# Substitutions in a helical minibinder against a Hymenobacter OmpH protein

The target, an OmpH family outer membrane protein from Hymenobacter (possibly one domain of it): MRRILFCLFVFLSTACKSGTVYINSNKIIEQYHGATGKKQAFLNQAKIWQANLDSLTAEMQAVKGAQAAAKEQQLLQYREAIQQKAQAEEARVSQEILTEINAYIKQYGKEKGYDFILGATDNGNIVYAAEGKDITEEVLAGLNKQYDQQHTAGK

The starting binder, 65 residues long: MNFFNFFRRAIKLIFIKDLVKRKARKNGNEEDVSEYLSAALRAAHDMSDEELDELIEELESELSD

Folding the sequences together gives this model.
């Protein structure tokens, strides 16, 4: 009786956590639904920017001399404005996405009892890991499930 | 890299689209602008960021002639 209970407790203790695991950081970022939606929103904005450039180019080609030169300057200024807006949007979106992903991973690591969750990059910062240490798929599935639930809650 | 590069790269492709259309009109290829543009964009899709910058500079130089 007491020997059986003691063996059961030891079994439960030895079945607990692994200390260090890793994720594929690029795969998480690329396949996170929050990232995908922000890319699509940017592409929709880019269509508007393209249409405005097409309009400015047509206006420039409809005039000559000093008027054409003035329109060309307007076109170049619009290109610079688009580039600055795209850089600002990239910075904002990147910070939001990394914040969302890191918050989920911190929660996940606490719940699972991991000591470290390492981010693997294409630069080869992780040279070797044993089988079963890659938790990318389960982290990505949980992250996307949380995101999808938060973005369908108005129905 | 791929995600964080996406925004700047998309803008470079917009600029290339505009420059290619302007070049095609300058050269009198208005009949097949769509086909010419599609070929140019397929080539640009596989370029590195540095190659895209070089293409933009080349197209701008050709338009200033």
């Amino acid at each position: 009786m007491r020997r059986i209970l003691f063996c059961l407790f030891v079994f439960l203790s030895t079945a607990c956590k692994s200390g260090t695991v890793y994720i594929n950081s690029n795969k998480i970022i690329e396949q996170y639904h929050g990232a995908t939606g922000k890319k699509q929103a940017f592409l929709n904005q880019a269509k508007i920017w393209q249409a405005n450039l097409d309009s400015l180019t047509a206006e420039m080609q409809a005039v000559k001399g000093a008027q054409a030169a003035a329109k060309e300057q307007q076109l170049l200024q619009y290109r610079e404005a688009i580039q600055q807006k795209a850089q600002a949007e990239e910075a904002r979106v990147s910070q939001e996405i990394l914040t969302e992903i890191n918050a989920y991973i911190k929660q996940y690591g606490k719940e699972k009892g991991y000591d470290f969750i390492l981010g693997a990059t294409d630069n080869g910062n992780i040279v070797y890991a044993a089988e079963g240490k890659d938790i990318t798929e389960e982290v990505l599935a949980g992250l996307n499930k949380q995101y999808d639930q938060q973005h369908t809650a108005g129905k | 890299m791929n995600f964080f590069n996406f925004f700047r790269r998309a803008i470079k492709l917009i600029f290339i689209k505009d420059l290619v259309k302007r070049k095609a009109r300058k050269n009198g290829n208005e009949e097949d602008v769509s086909e010419y543009l599609s070929a140019a964009l397929r080539a640009a899709h596989d370029m590195s960021d540095e190659e895209l910058d070089e293409l933009i500079e080349e197209l701008e130089s050709e338009l200033s002639d």

The site is a long helical surface that meets the binder's first helix. At one end, binder F3, F4, F6 and F7 cover a largely hydrophobic patch including target I29, F42, L43 and V93. Binder I11 and I14 occupy the middle, near target W49 and Q50. The far end is polar, with binder K21 and R22 pairing with target D54 and E72.

All structures and effects described here are computed estimates, not measurements. Each trial modifies the template, meaning the best design so far.

## Trial 1: I11S and L19Y

Together, I11S and L19Y are predicted to be very harmful. In the template, binder I11 nestles against target F42, W49, I82 and A86, while binder L19 only grazes target R79. The variant cannot be placed reliably. A polar serine plausibly suits that greasy patch poorly, though the tyrosine may share the blame.

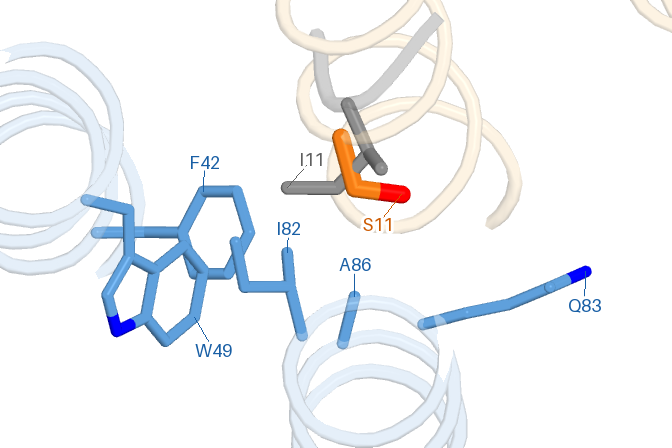
I11S near target F42, W49, I82 and A86, with the old side chain gray, the new one orange and target residues blue. Each close-up shows one of several predicted models, with close polar atoms joined by dashes; some don't hold up in repeat predictions, and the text doesn't count them.

## Trial 2: F3Y and K17A

F3Y with K17A is predicted to be harmless, without improving the template. Binder F3 contacts target I29, A35, K39, V93 and I97, of which tyrosine keeps only I29. Alanine largely gives up target Q50. The contacts do not explain why these losses are tolerated.

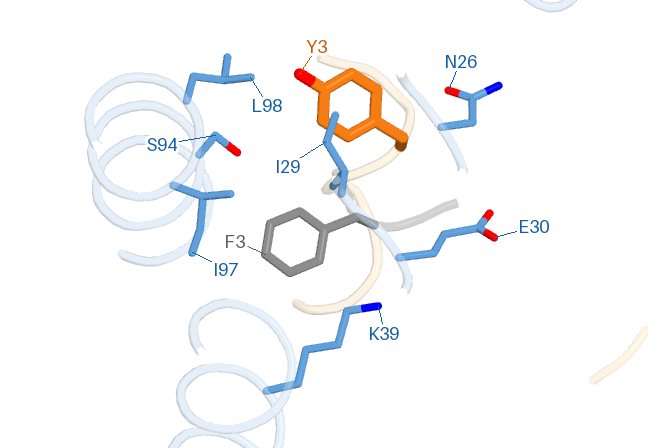
F3Y among target I29, K39 and I97.

## Trial 3: F6I, F15Q and K17A

With F6I, F15Q and K17A, the design is expected to be a much weaker binder. Binder F6 originally rests on target K39 and L43, and binder F15 on target R79; the variant has no dependable pose. Since K17A is tolerated in trial 2, suspicion falls on losing one or both rings.

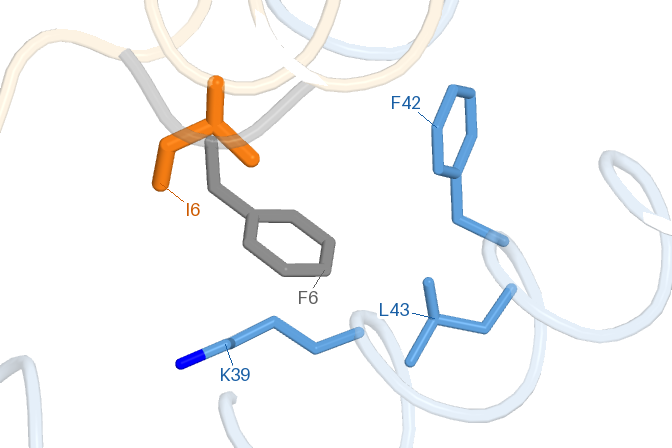
F6I laid onto the template's pose, beside target K39, F42 and L43.

## Trial 4: F15Y, K21Q and R25Q

Combining F15Y, K21Q and R25Q is predicted to do substantial harm. The original residues respectively lie against target R79, form a salt bridge with target D54 and hydrogen-bond to target Q61. Glutamine cannot supply that bridge, but the variant's placement is too uncertain to identify a cause.

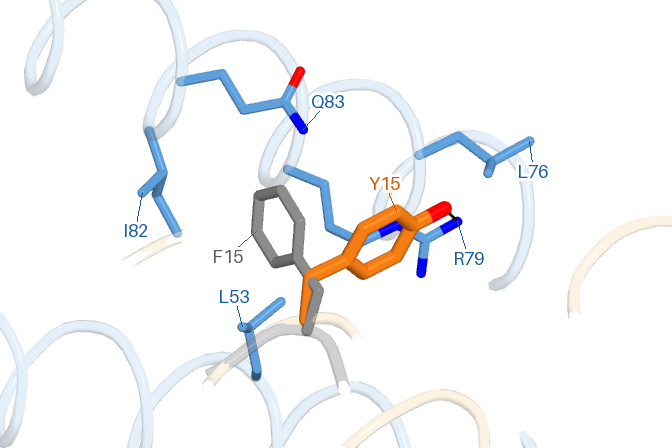
F15Y near target R79, I82 and Q83.

## Trial 5: R22T

R22T is expected to give a weaker binder. The arginine lies along target T57 and pairs with target E72, whereas threonine merely brushes target T57 and M60. Target R79 also switches its salt bridge from binder E60 to D18. Threonine probably lacks the necessary reach and charge.

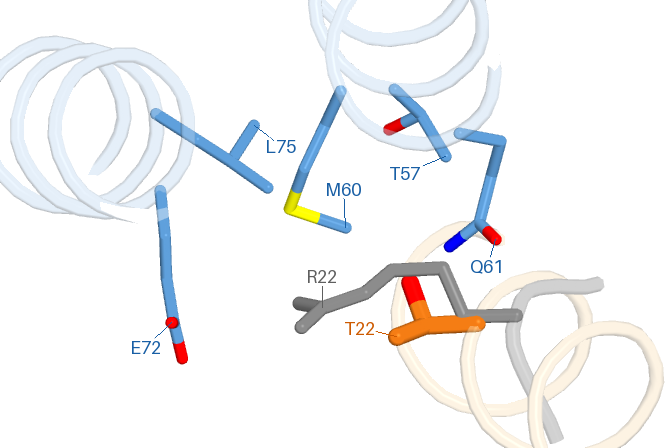
R22T facing target T57, M60 and E72.

## Trial 6: N2H

The predicted effect of N2H is neutral, so the template stands. This binder loop position skims target E30, and histidine adds only a glancing contact with target D122, consistent with a peripheral role.

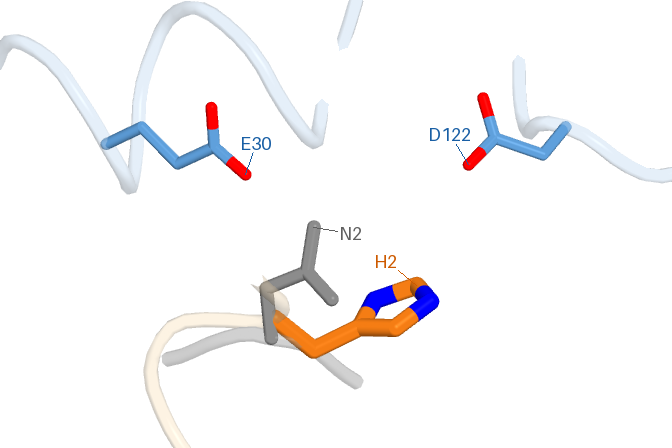
N2H beside target E30 and D122.

## Trial 7: R25F

R25F is predicted to be helpful and enters the template. Phenylalanine gives up the hydrogen bond to target Q61 but still leans against it, and binder R22 gains contact with target M60. Hydrogen bonds at an interface edge compete with water, so this one may be worth little.

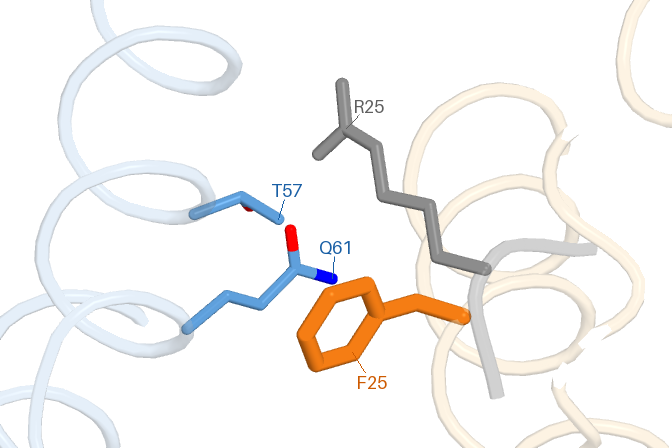
R25F beside target T57 and Q61.

## Trial 8: F6L and R22S

F6L plus R22S is expected to make a far weaker binder. Leucine keeps target K39 but loses L43. Serine loses target T57, M60 and the E72 salt bridge, scarcely reaching L75. New contacts from binder F7 and D18 apparently fail to compensate. The result echoes R22T, although F6L may contribute.

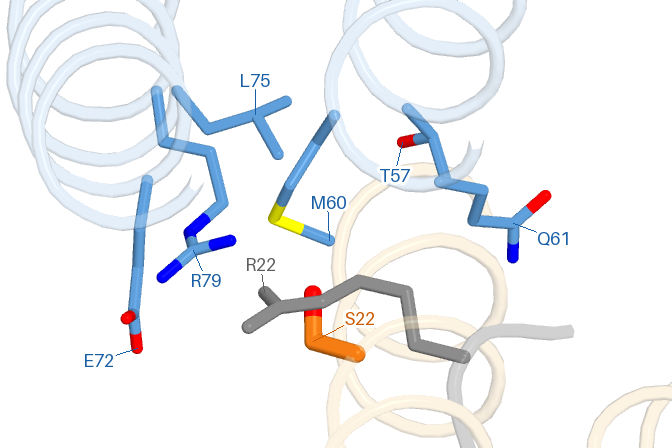
R22S near target T57, M60, E72 and L75.

## Trial 9: I11V and A43K

The design carrying I11V and A43K is expected to be a stronger binder and becomes the template. Valine stays hydrophobic but retains only target I82 from isoleucine's partners. Binder position 43, in helix 2, makes no lasting target contact either way. The contacts leave this gain unexplained.

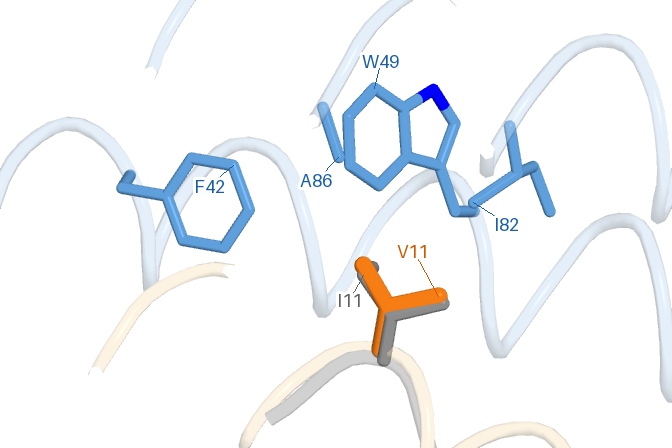
I11V among target F42, W49, I82 and A86.

## Trial 10: I14R

I14R is predicted to be severely harmful. Isoleucine sits against target A46, W49 and Q50, while arginine keeps only Q50. Although binder V11 picks up target F42 and W49, a long, charged side chain seems a poor match for this mostly nonpolar spot.

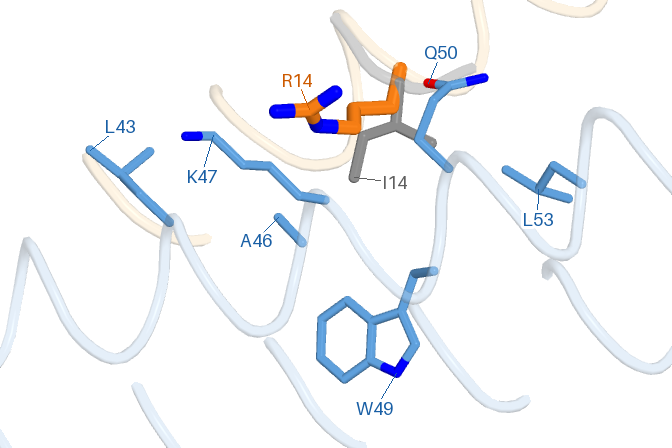
I14R near target A46, W49 and Q50.

## Trial 11: R8S and R22D

Pairing R8S with R22D yields what is expected to be a much weaker binder. Serine has a backbone hydrogen bond to target E90 in place of a salt bridge. Aspartate loses the bridge to target E72 and hardly meets target M60 and Q61. Leaving both glutamates without these positive partners is a likely cause.

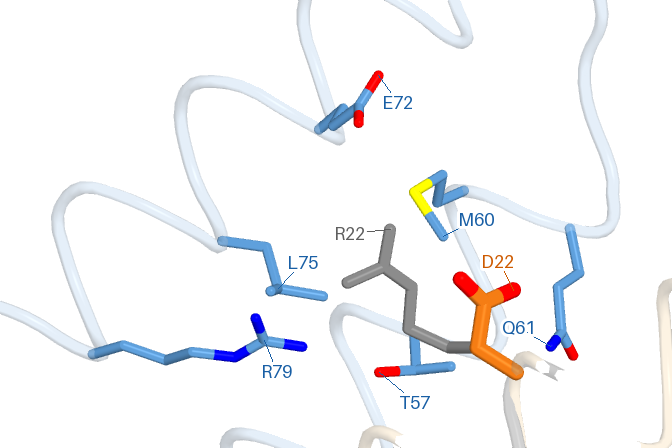
R22D facing target M60, Q61 and E72.

## Trial 12: K17E and S61K

K17E and S61K are predicted to be harmless together, and are not kept. Binder position 17 touches target Q50 with either charge, suggesting that charge matters little there. Binder position 61, in helix 3, stays off the interface.

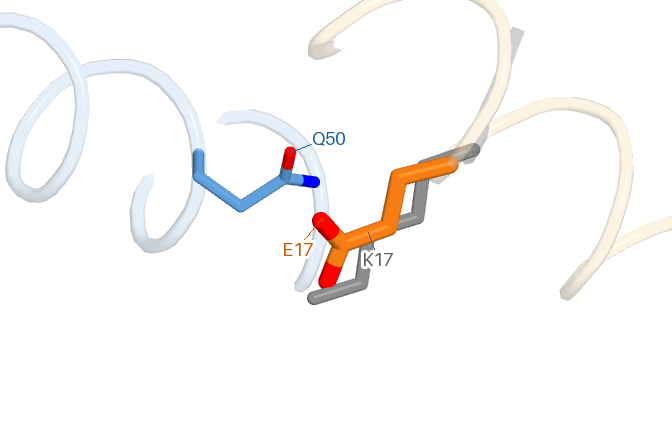
K17E beside target Q50.

## Trial 13: I14L and S61R

With I14L and S61R, expected binding is about unchanged, and the template stays. Leucine keeps target A46, W49 and Q50 and adds L53, while the arginine finds no stable partner. Binder V11 gains target F42 and binder F15 loses target Q83, so small shifts may cancel.

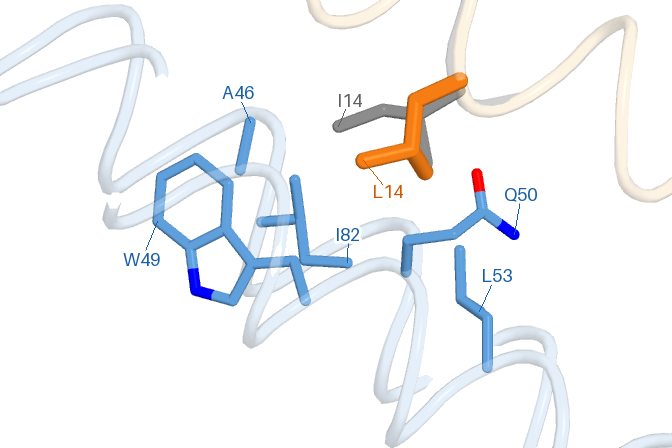
I14L among target A46, W49, Q50 and L53.

## Trial 14: N5T, A10V and I14L

As a set, N5T, A10V and I14L are predicted to be helpful, and all carry forward. Binder V10 reaches target L43 as well as F42. Binder L14 trades target A46 for L53 and I82, while binder position 5 remains unengaged. Binder V11 also gains target F42, and binder K17 a hydrogen bond to target Q50. Fuller hydrophobic packing may explain the gain, but no substitution is isolated, and I14L brings no net benefit alongside S61R.

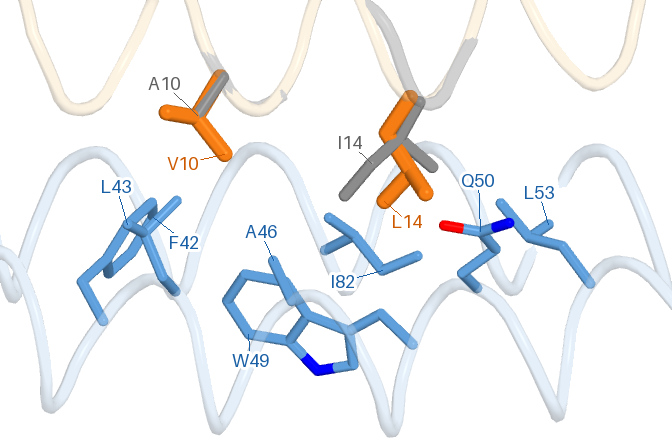
I14L and A10V against target F42, L43, W49, L53 and I82.

## Trial 15: S64A

S64A is predicted to make no real difference and is left out. Near the end of binder helix 3, neither side chain holds a target contact.

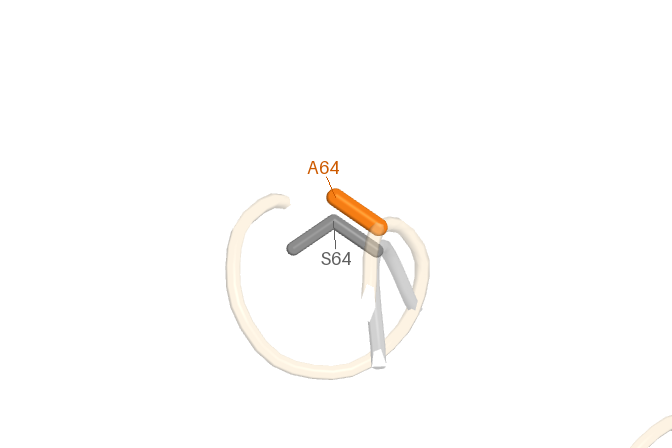
S64A, with no target residue close enough to draw.

## Trial 16: F15M and R22K

F15M with R22K is predicted to be highly harmful. Methionine preserves contact with target R79 and I82. Lysine keeps the salt bridge to target E72 but loses target T57, M60 and L75. Binder D18 moves from target T57 to R79, which loses its bridge to binder E60. Charge alone therefore seems insufficient at binder position 22, though methionine could also be costly.

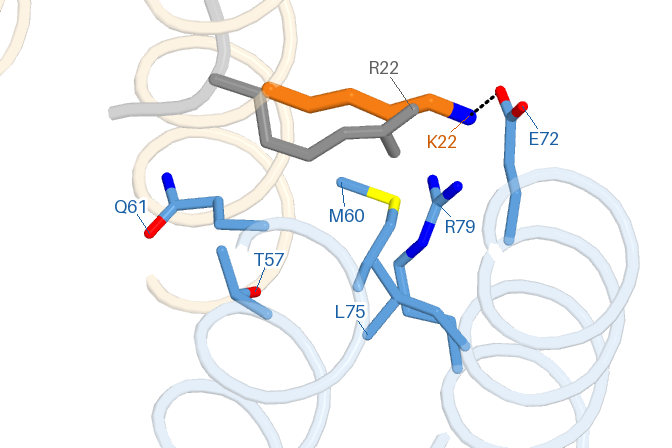
R22K among target T57, M60, E72 and L75.

## Trial 17: F25K

F25K is predicted to be harmless, and the template keeps phenylalanine. Both side chains rest on target Q61. The earlier benefit of R25F thus probably depends on neither an aromatic ring nor the removal of positive charge.

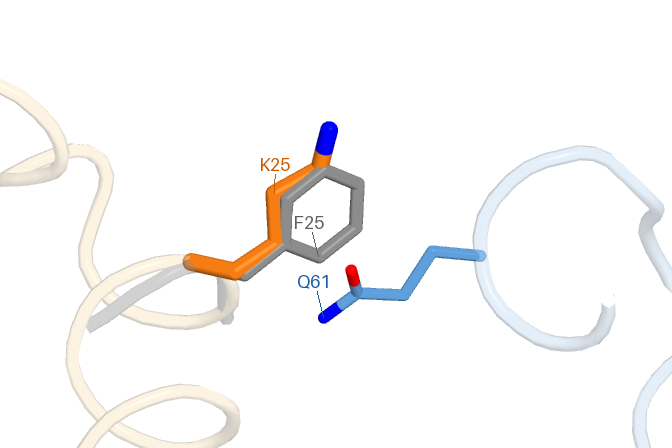
F25K beside target Q61.

## Trial 18: K23L and V33E

With K23L and V33E, the design is expected to be a stronger binder, and both are kept. Neither binder position, in helices 1 and 2 respectively, steadily touches the target before or after. An effect on the binder's own fold is possible, but the contacts offer no explanation.

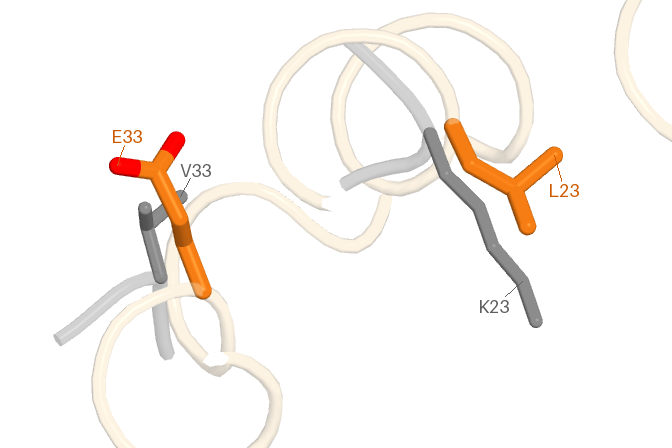
K23L and V33E, with no target residue close enough to draw.

## The resulting design and what the target wants

The best design overall is that of trial 18: MNFFTFFRRVVKLLFIKDLVKRLAFKNGNEEDESEYLSAALRKAHDMSDEELDELIEELESELSD

It carries N5T, A10V, I11V, I14L, K23L, R25F, V33E and A43K. Its interface is modelled with confidence, and it is expected to be a much stronger binder than the start.

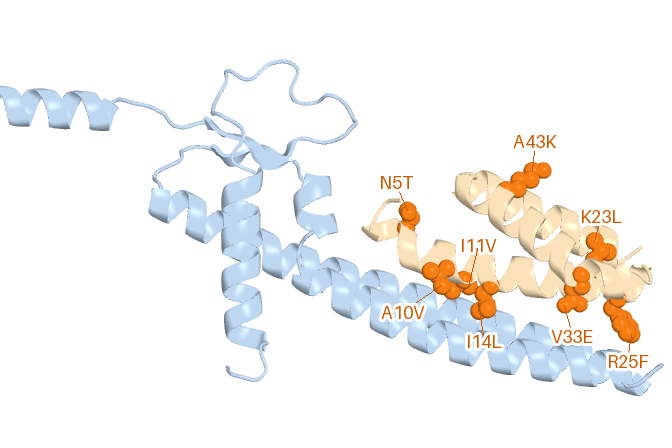
The final complex, with the target pale blue, the binder pale orange and side chains that differ from the start as orange spheres.

The predictions favor a helix that runs from hydrophobic to charged along the site. Binder F3, F4, F6 and F7 cover the patch around target I29, F42 and V93, although F4 and F7 are untested and position 3 accepts tyrosine. In the middle, aliphatic side chains at binder positions 10, 11 and 14 suit target F42, L43, W49 and I82, with binder F15 alongside.

At the polar end, the clearest preference is arginine at binder position 22, which combines a salt bridge to target E72 with packing against target T57, M60 and L75. Binder R8, K21 and E60 pair with target E90, D54 and R79, though their individual value is unresolved. Binder positions 2, 17, 61 and 64 look permissive, and position 25 takes phenylalanine or lysine.

The predictions argue against replacing binder R22 or putting arginine at position 14. Less directly, they also discourage polar side chains at binder positions 11 and 15, and removing the ring at position 6.